# Antibody Fv variants against a STAS domain-containing protein

The target is a STAS domain-containing protein from Acetobacteraceae.

Target sequence: MASVTLPERLDTSAAFALKSEIEQAVKNAGGEQVSLDASGVTYLGGLCLQVLLASRCPLVAPSEPVVEAYGLFGVSAYLTEPLAPLKE

Starting Fv, with heavy (HC) and light (LC) chains each numbered sequentially: VH: EVQLVQSGAEVKKPGSSVKVSCKASGYTFNKYLISWVRQAPGQGLEWMGEIAPELDVAYYAQKFQGRVTITADESTSTAYMELSSLRSEDTAVYYCARAKDEDYPVFDYWGQGTLVTVSS VL: NFMLTQPHSVSESPGKTVTISCTRSSGSIGESHVQWYQQRPGSAPTTVIYRNNERPSGVPDRFSGSIDSSSNSASLTISGLKTEDEADYYCQSLIPFFDFKVFGGGTKLTVL

Co-folded model of the target and the binder:
């Protein structure tokens, strides 16, 4: 399983770089599932949260701030069940 | 001059949907975010959600998750807010407002507001 | 996570000074910047203070903002009150680390 380690601070200014990094990792994986290691995240803004959701990549080891953010924005169901994979 | 110009007032029945537009001018549309804020008659301001047009990514307050969809069209510099399954308590003035980031955390320009009346 | 509580109304005479409070229910007021908006009847809000104490261009210096950690509150102070200052005032902040926007309940300022 390919993996992306998420940076500590995922604020508004980080959203573009995050999206690009995940898209590149999915492209490089060539159909292999990509997971997102969220263990080090201490700041998760709503834009970056939506980038994580839209990636359809599973989160691994989500930190307490990540769990809290998903609750605050009403998307806790997707902590364990990511959106269905996009078709190629 | 920065301007946000919204679509006109709407009267809707319960259970229907409404889509409000917000046309931006006077700045580079993709360099900023658009938030949506509503205000029920005689009540305070309530934040609904926000879109980054450059990313085509929107996020929503928990209260509205599942009922609101915020979109943007870069080619026309226009943001949209659609609220579904309307109820009488959704009667409000709906504002779009320009936002940026944590270093400039203000809604610095506002649209004129769009009154949406939900009546049976 | 938290609420911003404002007095429902305040009043004061022209030429005097008024202070409108914005108290955060939990956590520290200093964790996020506080903005203040003025809303006249029938109009959209406009900014009078951002980042706790900064004024946009065109806002008179008789408007000022401050933070008080001991009372866990922000304040908007308007000196030299004019009848045109009669409006509703909202504080706004965000939940720290999540960018969720929170407004205070609003304060009606009457200039008698």
């Amino acid at each position: 399983m390919a993996s992306v380690t998420l940076p500590e601070r995922l604020d508004t200014s980080a959203a573009f770089a995050l999206k690009s990094e995940i898209e590149q990792a999915v492209k490089n994986a060539g159909g292999e599932q990509v997971s997102l290691d969220a263990s080090g995240v201490t700041y998760l803004g709503g834009l970056c949260l939506q980038v994580l959701l839209a990636s359809r990549c599973p989160l691994v080891a989500p930190s307490e701030p990540v769990v809290e953010a998903y609750g605050l924005f009403g998307v806790s169901a997707y902590l364990t069940e990511p959106l269905a994979p996009l078709k190629e | 001059e920065v301007q946000l110009v919204q679509s006109g007032a709407e009267v809707k029945k319960p259970g229907s949907s409404v889509k409000v537009s917000c046309k931006a001018s006077g700045y580079t549309f993709n360099k900023y975010l658009i938030s949506w804020v509503r205000q029920a008659p005689g009540q305070g301001l309530e934040w609904m959600g926000e879109i980054a047009p450059e990313l085509d990514v929107a996020y929503y307050a928990q209260k509205f998750q599942g009922r609101v969809t915020i979109t943007a069209d870069e080619s026309t510099s226009t943001a949209y807010m659609e609220l579904s399954s309307l109820r009488s308590e959704d009667t409000a003035v709906y504002y779009c407002a320009r936002a940026k980031d944590e270093d400039y955390p203000v809604f610095d320009y506002w649209g004129q507001g769009t009154l949406v009346t939900v009546s049976s | 996570n938290f609420m911003l509580t404002q007095p429902h109304s305040v009043s004061e005479s022209p030429g005097k000074t008024v202070t409108i409070s914005c108290t955060r229910s939990s956590g520290s007021i200093g964790e996020s910047h506080v903005q203040w908006y003025q809303q006249r009847p029938g109009s959209a809000p406009t900014t009078v203070i951002y980042r706790n104490n900064e004024r946009p261009s065109g806002v008179p210096d008789r408007f000022s903002g401050s933070i008080d950690s001991s009372s866990n509150s922000a304040s908007l102070t308007i000196s030299g009150l004019k009848t045109e200052d009669e409006a509703d005032y909202y504080c706004q902040s965000l939940i720290p680390f999540f960018d969720f926007k929170v407004f205070g309940g609003g304060t009606k300022l009457t200039v008698l």

All structures and effects on binding described here are computed predictions, not laboratory measurements.

## Round 1: HC L33I

What is the predicted consequence of HC L33I for binding?

Result: Greatly reduced binding, so the starting design remains the running best. HC Leu33, in CDR-H1, rests against target Leu47, whereas the isoleucine variant cannot be placed reliably on the target. Both side chains are hydrophobic, which suggests that branching next to the backbone fits poorly here.

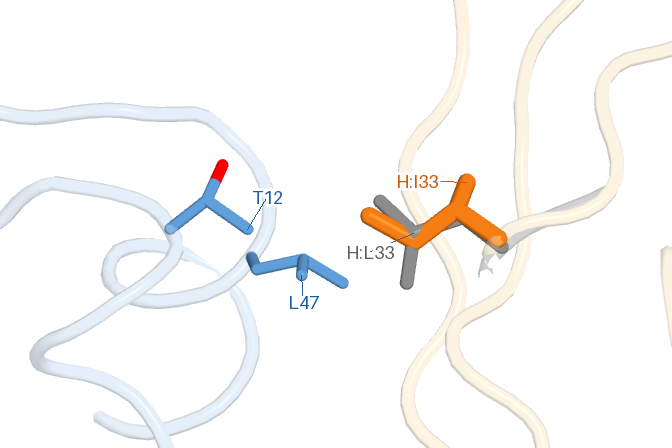
HC L33I laid onto the earlier pose, with the old side chain gray, the new one orange, and target Thr12 and Leu47 blue. Here and below, any dashes link polar atoms that lie close in one sampled model; a bond that most other predictions lack is treated as absent in the text.

## Round 2: LC F98D

Is complex formation predicted to be favored or disfavored by LC F98D?

Result: Strongly disfavored. LC Phe98, in CDR-L3, lies against target Pro65, Glu68, Ala69 and Leu72 and shares a backbone hydrogen bond with target Gly46. Aspartate yields no dependable pose, probably because it removes the ring and brings negative charge near target Glu68.

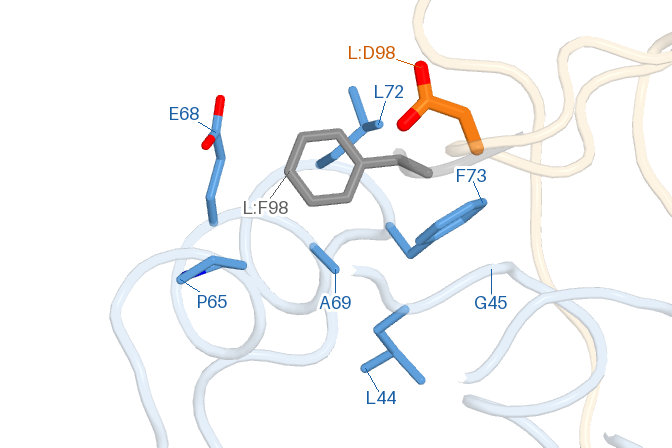
LC F98D, with target residues including Pro65, Glu68, Ala69 and Leu72.

## Round 3: HC L55Q

Is predicted binding preserved in the HC L55Q variant?

Result: No, it falls sharply. HC Leu55, in CDR-H2, contacts target Ala15 and Phe16, and its backbone hydrogen-bonds to target Lys19. With glutamine, no convincing complex emerges. A polar amide seems a poor partner for this hydrophobic helix surface.

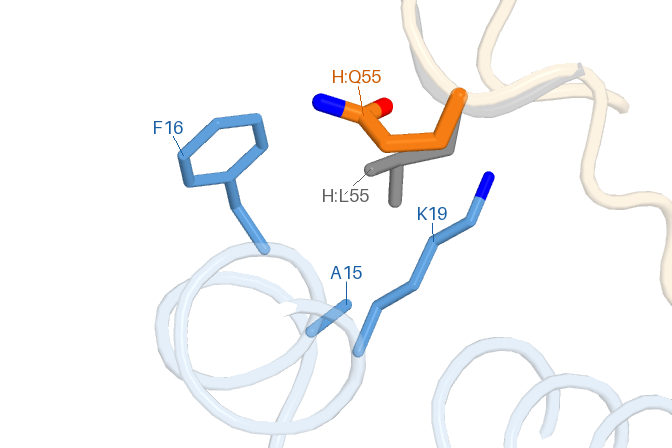
HC L55Q laid onto the earlier pose, beside target Ala15, Phe16 and Lys19.

## Round 4: LC D99R

Is LC D99R bad news for binding?

Result: Yes, the prediction is far worse. LC Asp99, in CDR-L3, hydrogen-bonds to target Thr12 and Tyr43 and touches target Gly45. The arginine variant has no reliable pose. A long, positive hydrogen-bond donor probably cannot stand in for a short, negative acceptor.

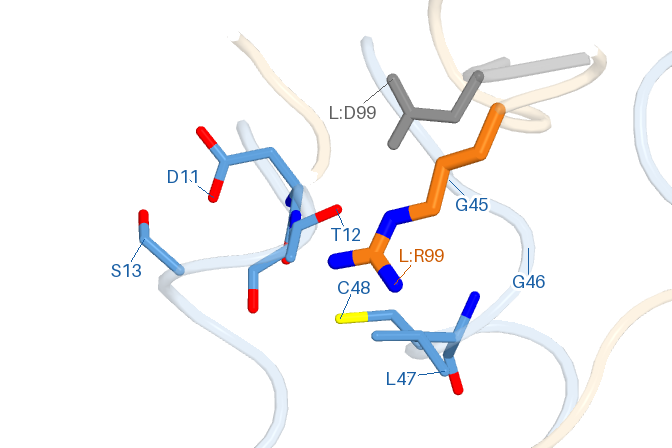
LC D99R laid onto the earlier pose, with target residues including Asp11, Thr12 and Gly45.

## Round 5: HC Y59E

Should HC Y59E be carried forward?

Result: No, it is predicted to undermine binding severely. HC Tyr59, in CDR-H2, covers target Gly46, Leu47, Gln50 and Phe73. Glutamate leaves the binder's placement uncertain, plausibly because burying a charge on this largely nonpolar patch is costly.

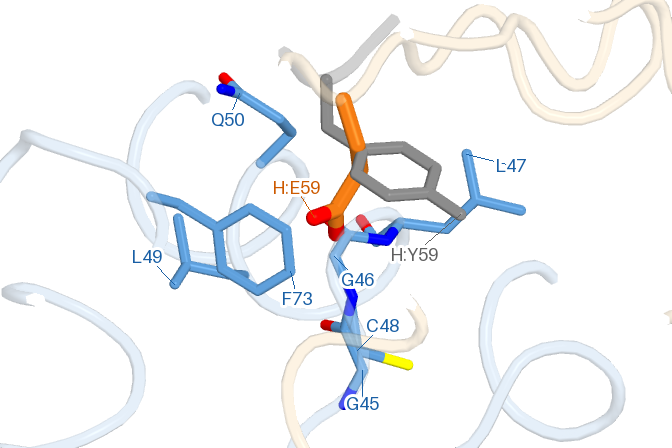
HC Y59E laid onto the earlier pose, with target residues including Gly46, Leu47, Gln50 and Phe73.

## Round 6: LC F98Y

After LC F98Y, is the binder expected to attach better than before?

Result: Yes, and this variant becomes the running best. Tyrosine keeps the backbone bond to target Gly46 and the contacts with target Pro65, Ala69 and Leu72, while adding a hydrogen bond to target Glu68. The gain may come from keeping the ring and giving it a polar tip.

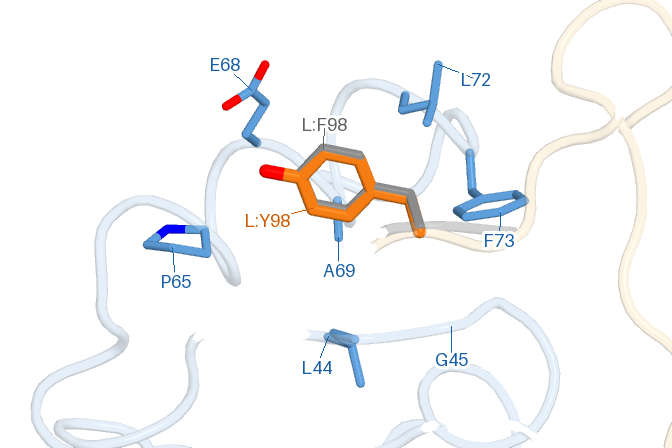
LC F98Y, with target residues including Pro65, Glu68, Ala69 and Leu72.

## Round 7: LC S28N

What does LC S28N do to predicted binding?

Result: It leaves binding about the same and is not kept. Neither serine nor asparagine at this CDR-L1 position makes lasting contact with the target, which likely explains the indifference.

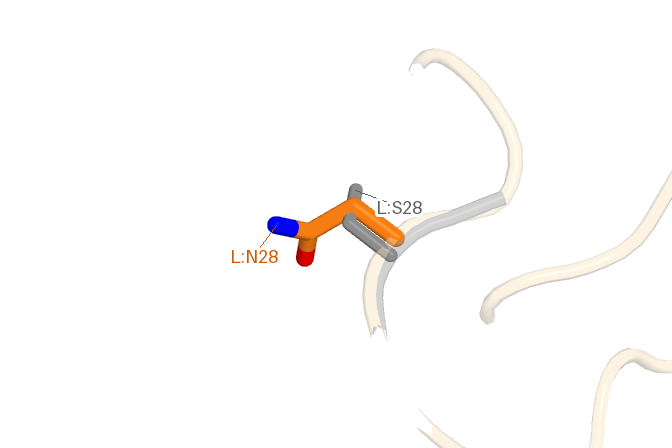
LC S28N, with no target residue close enough to be drawn.

## Round 8: HC Y59M

Does HC Y59M favor or disfavor the modelled complex?

Result: It disfavors it. Methionine reaches target Gly46, Leu47 and Phe73, as tyrosine does in the running best. However, HC Val57 loses target Leu47 and LC Tyr98 loses target Pro65, although HC Leu55 gains packing against target Lys19. A flexible hydrophobic chain seems only a partial substitute for a rigid ring.

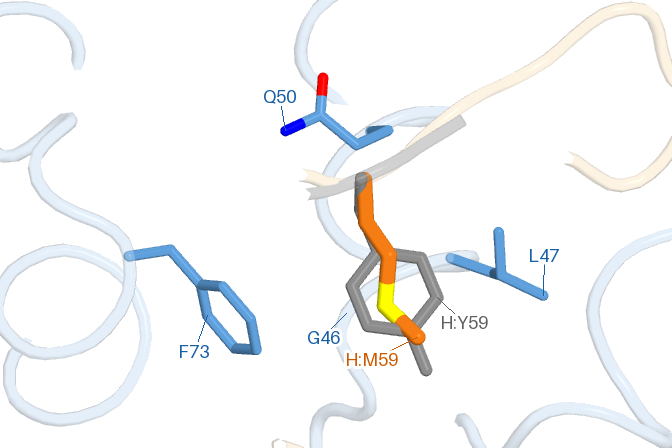
HC Y59M beside target Gly46, Leu47, Gln50 and Phe73.

## Round 9: HC L33V

Does the HC L33V variant preserve predicted binding?

Result: No, it is reduced. In the running best, HC Leu33 only grazes target Thr12, while valine just brushes target Leu47. Among other shifts, HC Asp101 loses target Thr12 and HC Gln62 loses target Phe73 and Gly74. Valine, like isoleucine, branches next to the backbone and may disturb the surrounding loops.

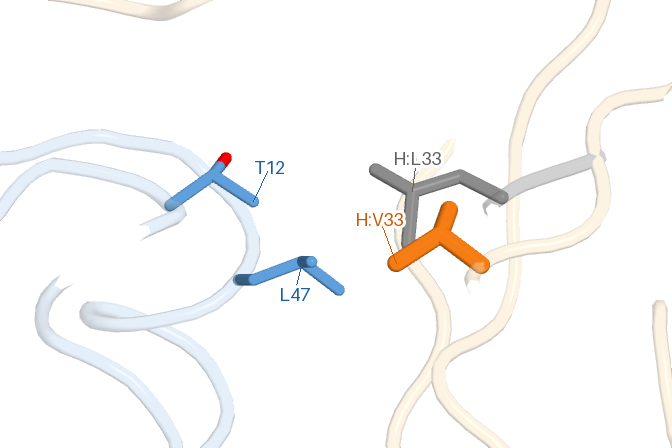
HC L33V beside target Thr12 and Leu47.

## Round 10: HC A52S

Is HC A52S good or bad news for binding?

Result: Neither; the prediction is about the same, and alanine stays. Both residues at this CDR-H2 position touch target Leu47, and serine is presumably small enough to fit. Added contacts from LC Tyr98 to target Phe73 and from LC Asp99 to target Thr12 bring no clear benefit.

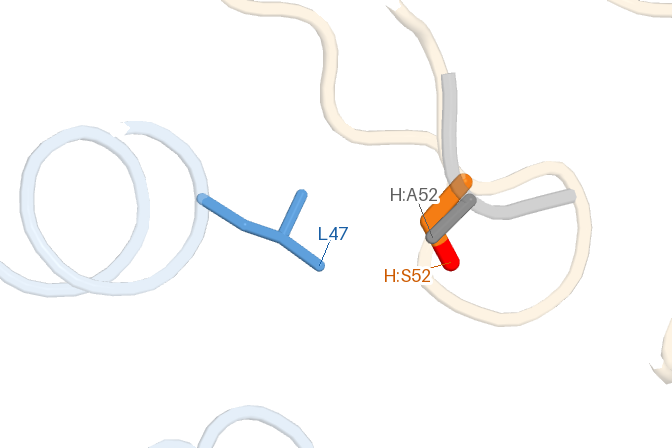
HC A52S beside target Leu47.

## Round 11: HC E102K

Should HC E102K go into the design?

Result: Yes, it is predicted to boost binding greatly, and it joins LC F98Y in the running best. HC Glu102, in CDR-H3, sits against target Asp11, putting two negative charges together. Lysine merely grazes target Ser13, so relief of repulsion is a likelier explanation than any bond of its own. Among other shifts, the LC Phe97 backbone gains a hydrogen bond to target Tyr43.

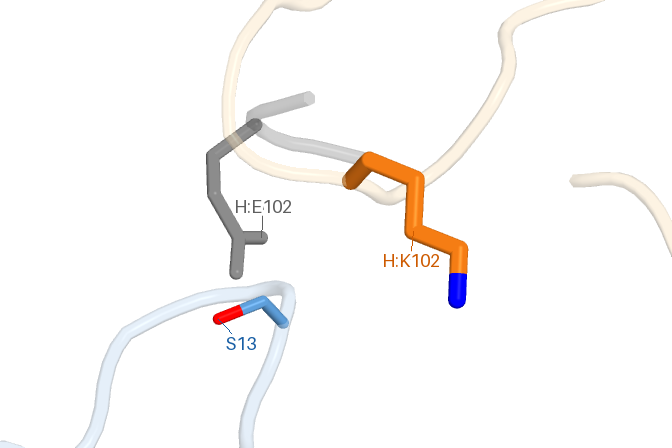
HC E102K near target Ser13, with the old binder laid onto the new pose.

## Round 12: HC D103H

With HC D103H, is the binder expected to hold the target better?

Result: No, far less well. Neither residue at this CDR-H3 position steadily touches the target. Contacts shift elsewhere, with HC Glu54 leaving target Phe16 and HC Leu55 losing its packing against target Lys19. Aspartate may support the loop's shape, but the contacts do not establish a cause.

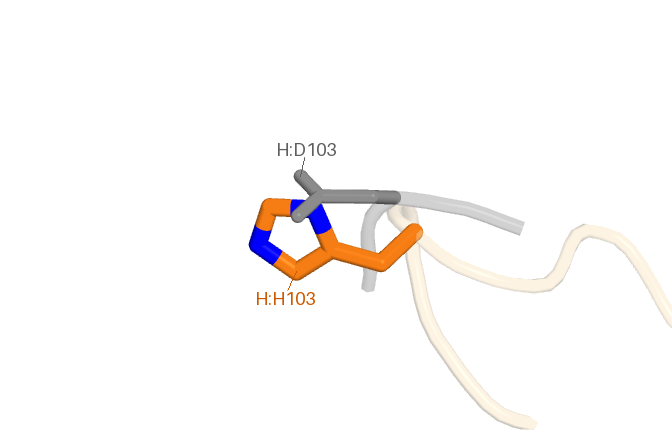
HC D103H, with the old binder laid onto the new pose and no target residue near enough to draw.

## Round 13: HC A52F

How does HC A52F affect predicted binding?

Result: It reduces it greatly. Phenylalanine keeps alanine's contact with target Leu47 and also reaches target Thr12. Yet hydrogen bonds disappear between HC Leu55 and target Lys19, LC Phe97 and target Tyr43, and LC Asp99 and the target Thr12 backbone. The bulky ring probably pushes the partners out of alignment.

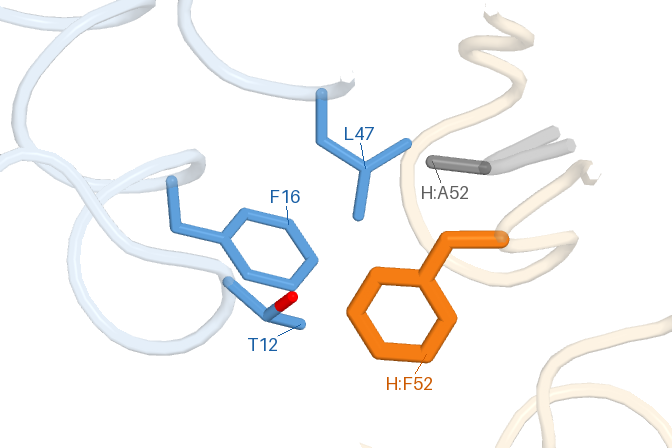
HC A52F beside target Thr12, Phe16 and Leu47.

## Round 14: HC Y59N

Is complex formation expected to be favored or disfavored by HC Y59N?

Result: Heavily disfavored. Asparagine retains target Gly46 and Leu47 but lacks tyrosine's contact with target Phe73, and HC Ala52 and Val57 both lose target Leu47. It appears too short and too polar for this patch.

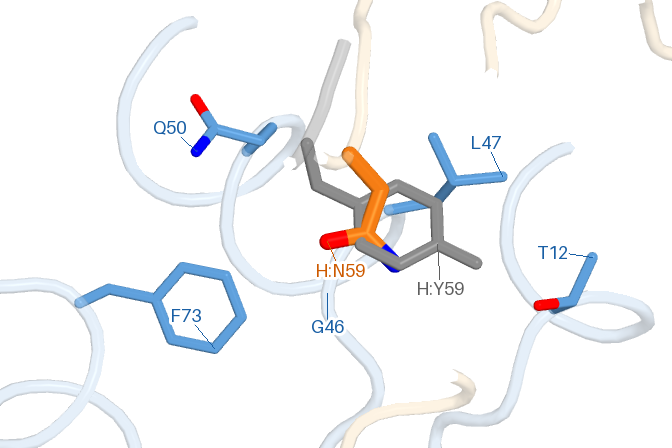
HC Y59N, with target residues including Gly46, Leu47 and Phe73.

## Round 15: HC K102H

Is modelled binding preserved after HC K102H?

Result: No, it drops steeply. Where lysine hardly meets the target, histidine hydrogen-bonds to target Arg9, lies against target Asp11 and bonds through its backbone to target Ser13. These added contacts do not explain the decline. Histidine is mostly neutral, so losing the positive charge near target Asp11 may matter more.

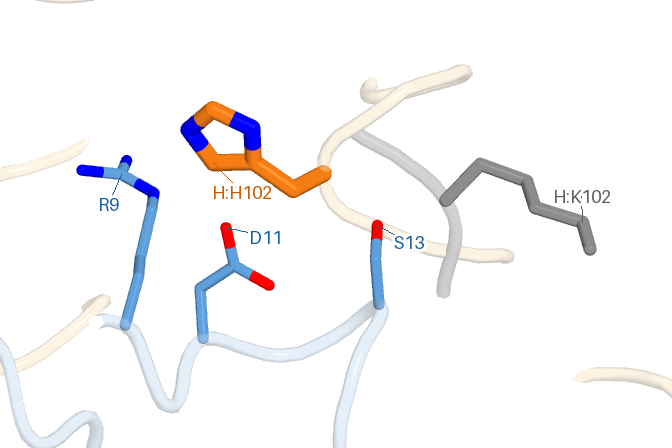
HC K102H beside target Arg9, Asp11 and Ser13.

## Round 16: LC L94F

Is LC L94F bad news for the binder's hold on the target?

Result: Yes, predicted binding is much weaker. Neither side chain at this CDR-L3 position keeps in contact with the target. Among other rearrangements, HC Glu54 loses target Phe16 and HC Gln62 trades target Leu72 for Phe73 and Gly74. The larger ring may distort CDR-L3, though the cause is unclear.

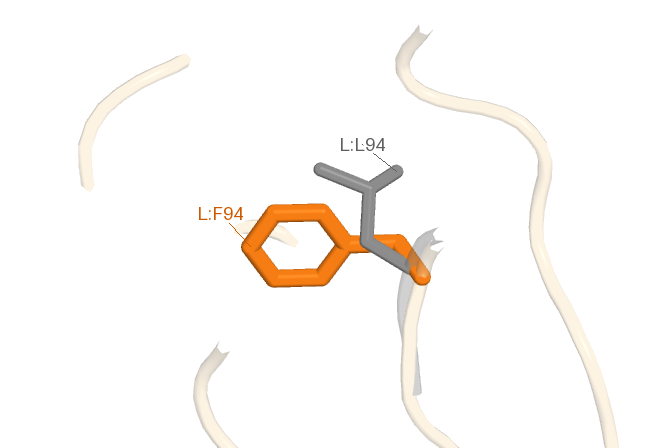
LC L94F, with the old binder laid onto the new pose and no target residue near enough to draw.

## Round 17: HC Y59V

Should HC Y59V be kept?

Result: No, it is predicted to weaken binding. Valine touches target Gly46 and Leu47 but misses target Phe73, and HC Ala52 and Val57 lose target Leu47. Like methionine, it costs less than asparagine or glutamate, suggesting that hydrophobicity partly makes up for the missing ring.

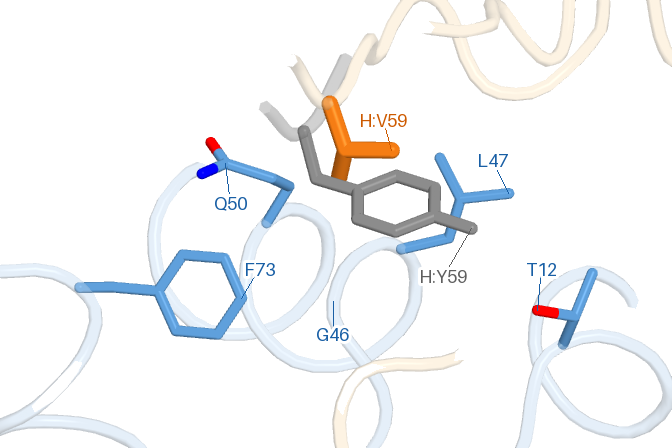
HC Y59V, with target residues including Gly46, Leu47 and Phe73.

## Round 18: HC E54M

After HC E54M, is the binder predicted to attach better?

Result: No, much less well. Glutamate and methionine at this CDR-H2 position both lean on target Phe16, and LC Tyr98 even regains its hydrogen bond to target Glu68. The contacts leave the loss unexplained, although glutamate's charge might complement target Lys19 from a distance.

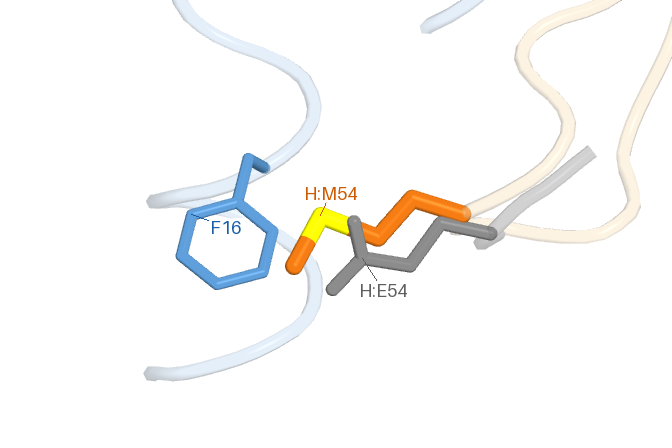
HC E54M beside target Phe16.

## The overall best design

The best design in the series carries LC F98Y and HC E102K. Its interface is modelled with confidence, and it is predicted to bind far better than the start.

Final sequence: VH: EVQLVQSGAEVKKPGSSVKVSCKASGYTFNKYLISWVRQAPGQGLEWMGEIAPELDVAYYAQKFQGRVTITADESTSTAYMELSSLRSEDTAVYYCARAKDKDYPVFDYWGQGTLVTVSS VL: NFMLTQPHSVSESPGKTVTISCTRSSGSIGESHVQWYQQRPGSAPTTVIYRNNERPSGVPDRFSGSIDSSSNSASLTISGLKTEDEADYYCQSLIPFYDFKVFGGGTKLTVL

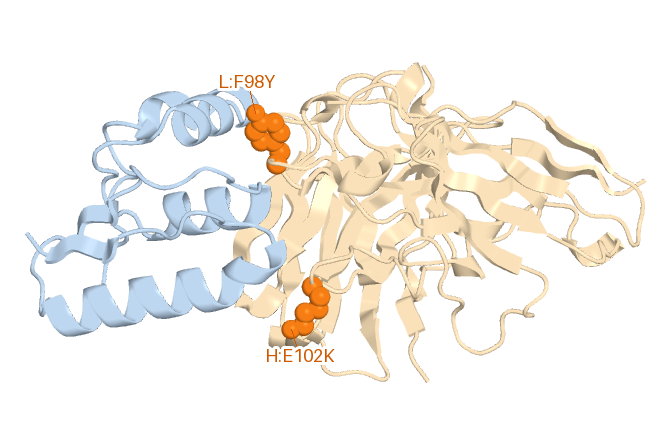
The whole final complex, with the target pale blue, the binder pale orange, and the changed side chains, LC Tyr98 and HC Lys102, as orange spheres.

## What this target wants from a binder

The predictions favor an interface carried by CDR-L3 and CDR-H2. In CDR-L3, the backbones of LC Phe97 and Tyr98 pair with target Leu44 through Gly46, while LC Tyr98 and Phe100 cover target Leu72 and Phe73. LC position 98 does best with an aromatic ring, preferably tyrosine, although its bond to target Glu68 is absent from the final model. LC position 99 favors aspartate, which bonds to target Thr12 and Tyr43.

Around target Leu47, the predictions favor tyrosine at HC 59, a small residue at HC 52 and leucine at HC 33, with HC Val57 adding contact. Beside target Phe16, they favor hydrophobic HC Leu55 and acidic HC Glu54. Near target Asp11, lysine at HC 102 does far better than glutamate or histidine.

They argue against charged or polar replacements for the large residues on hydrophobic patches, branching next to the backbone at HC 33, bulk at HC 52 and arginine at LC 99. They also favor retaining HC Asp103 and LC Leu94: a residue can matter without touching the target, just as extra contacts need not improve predicted binding.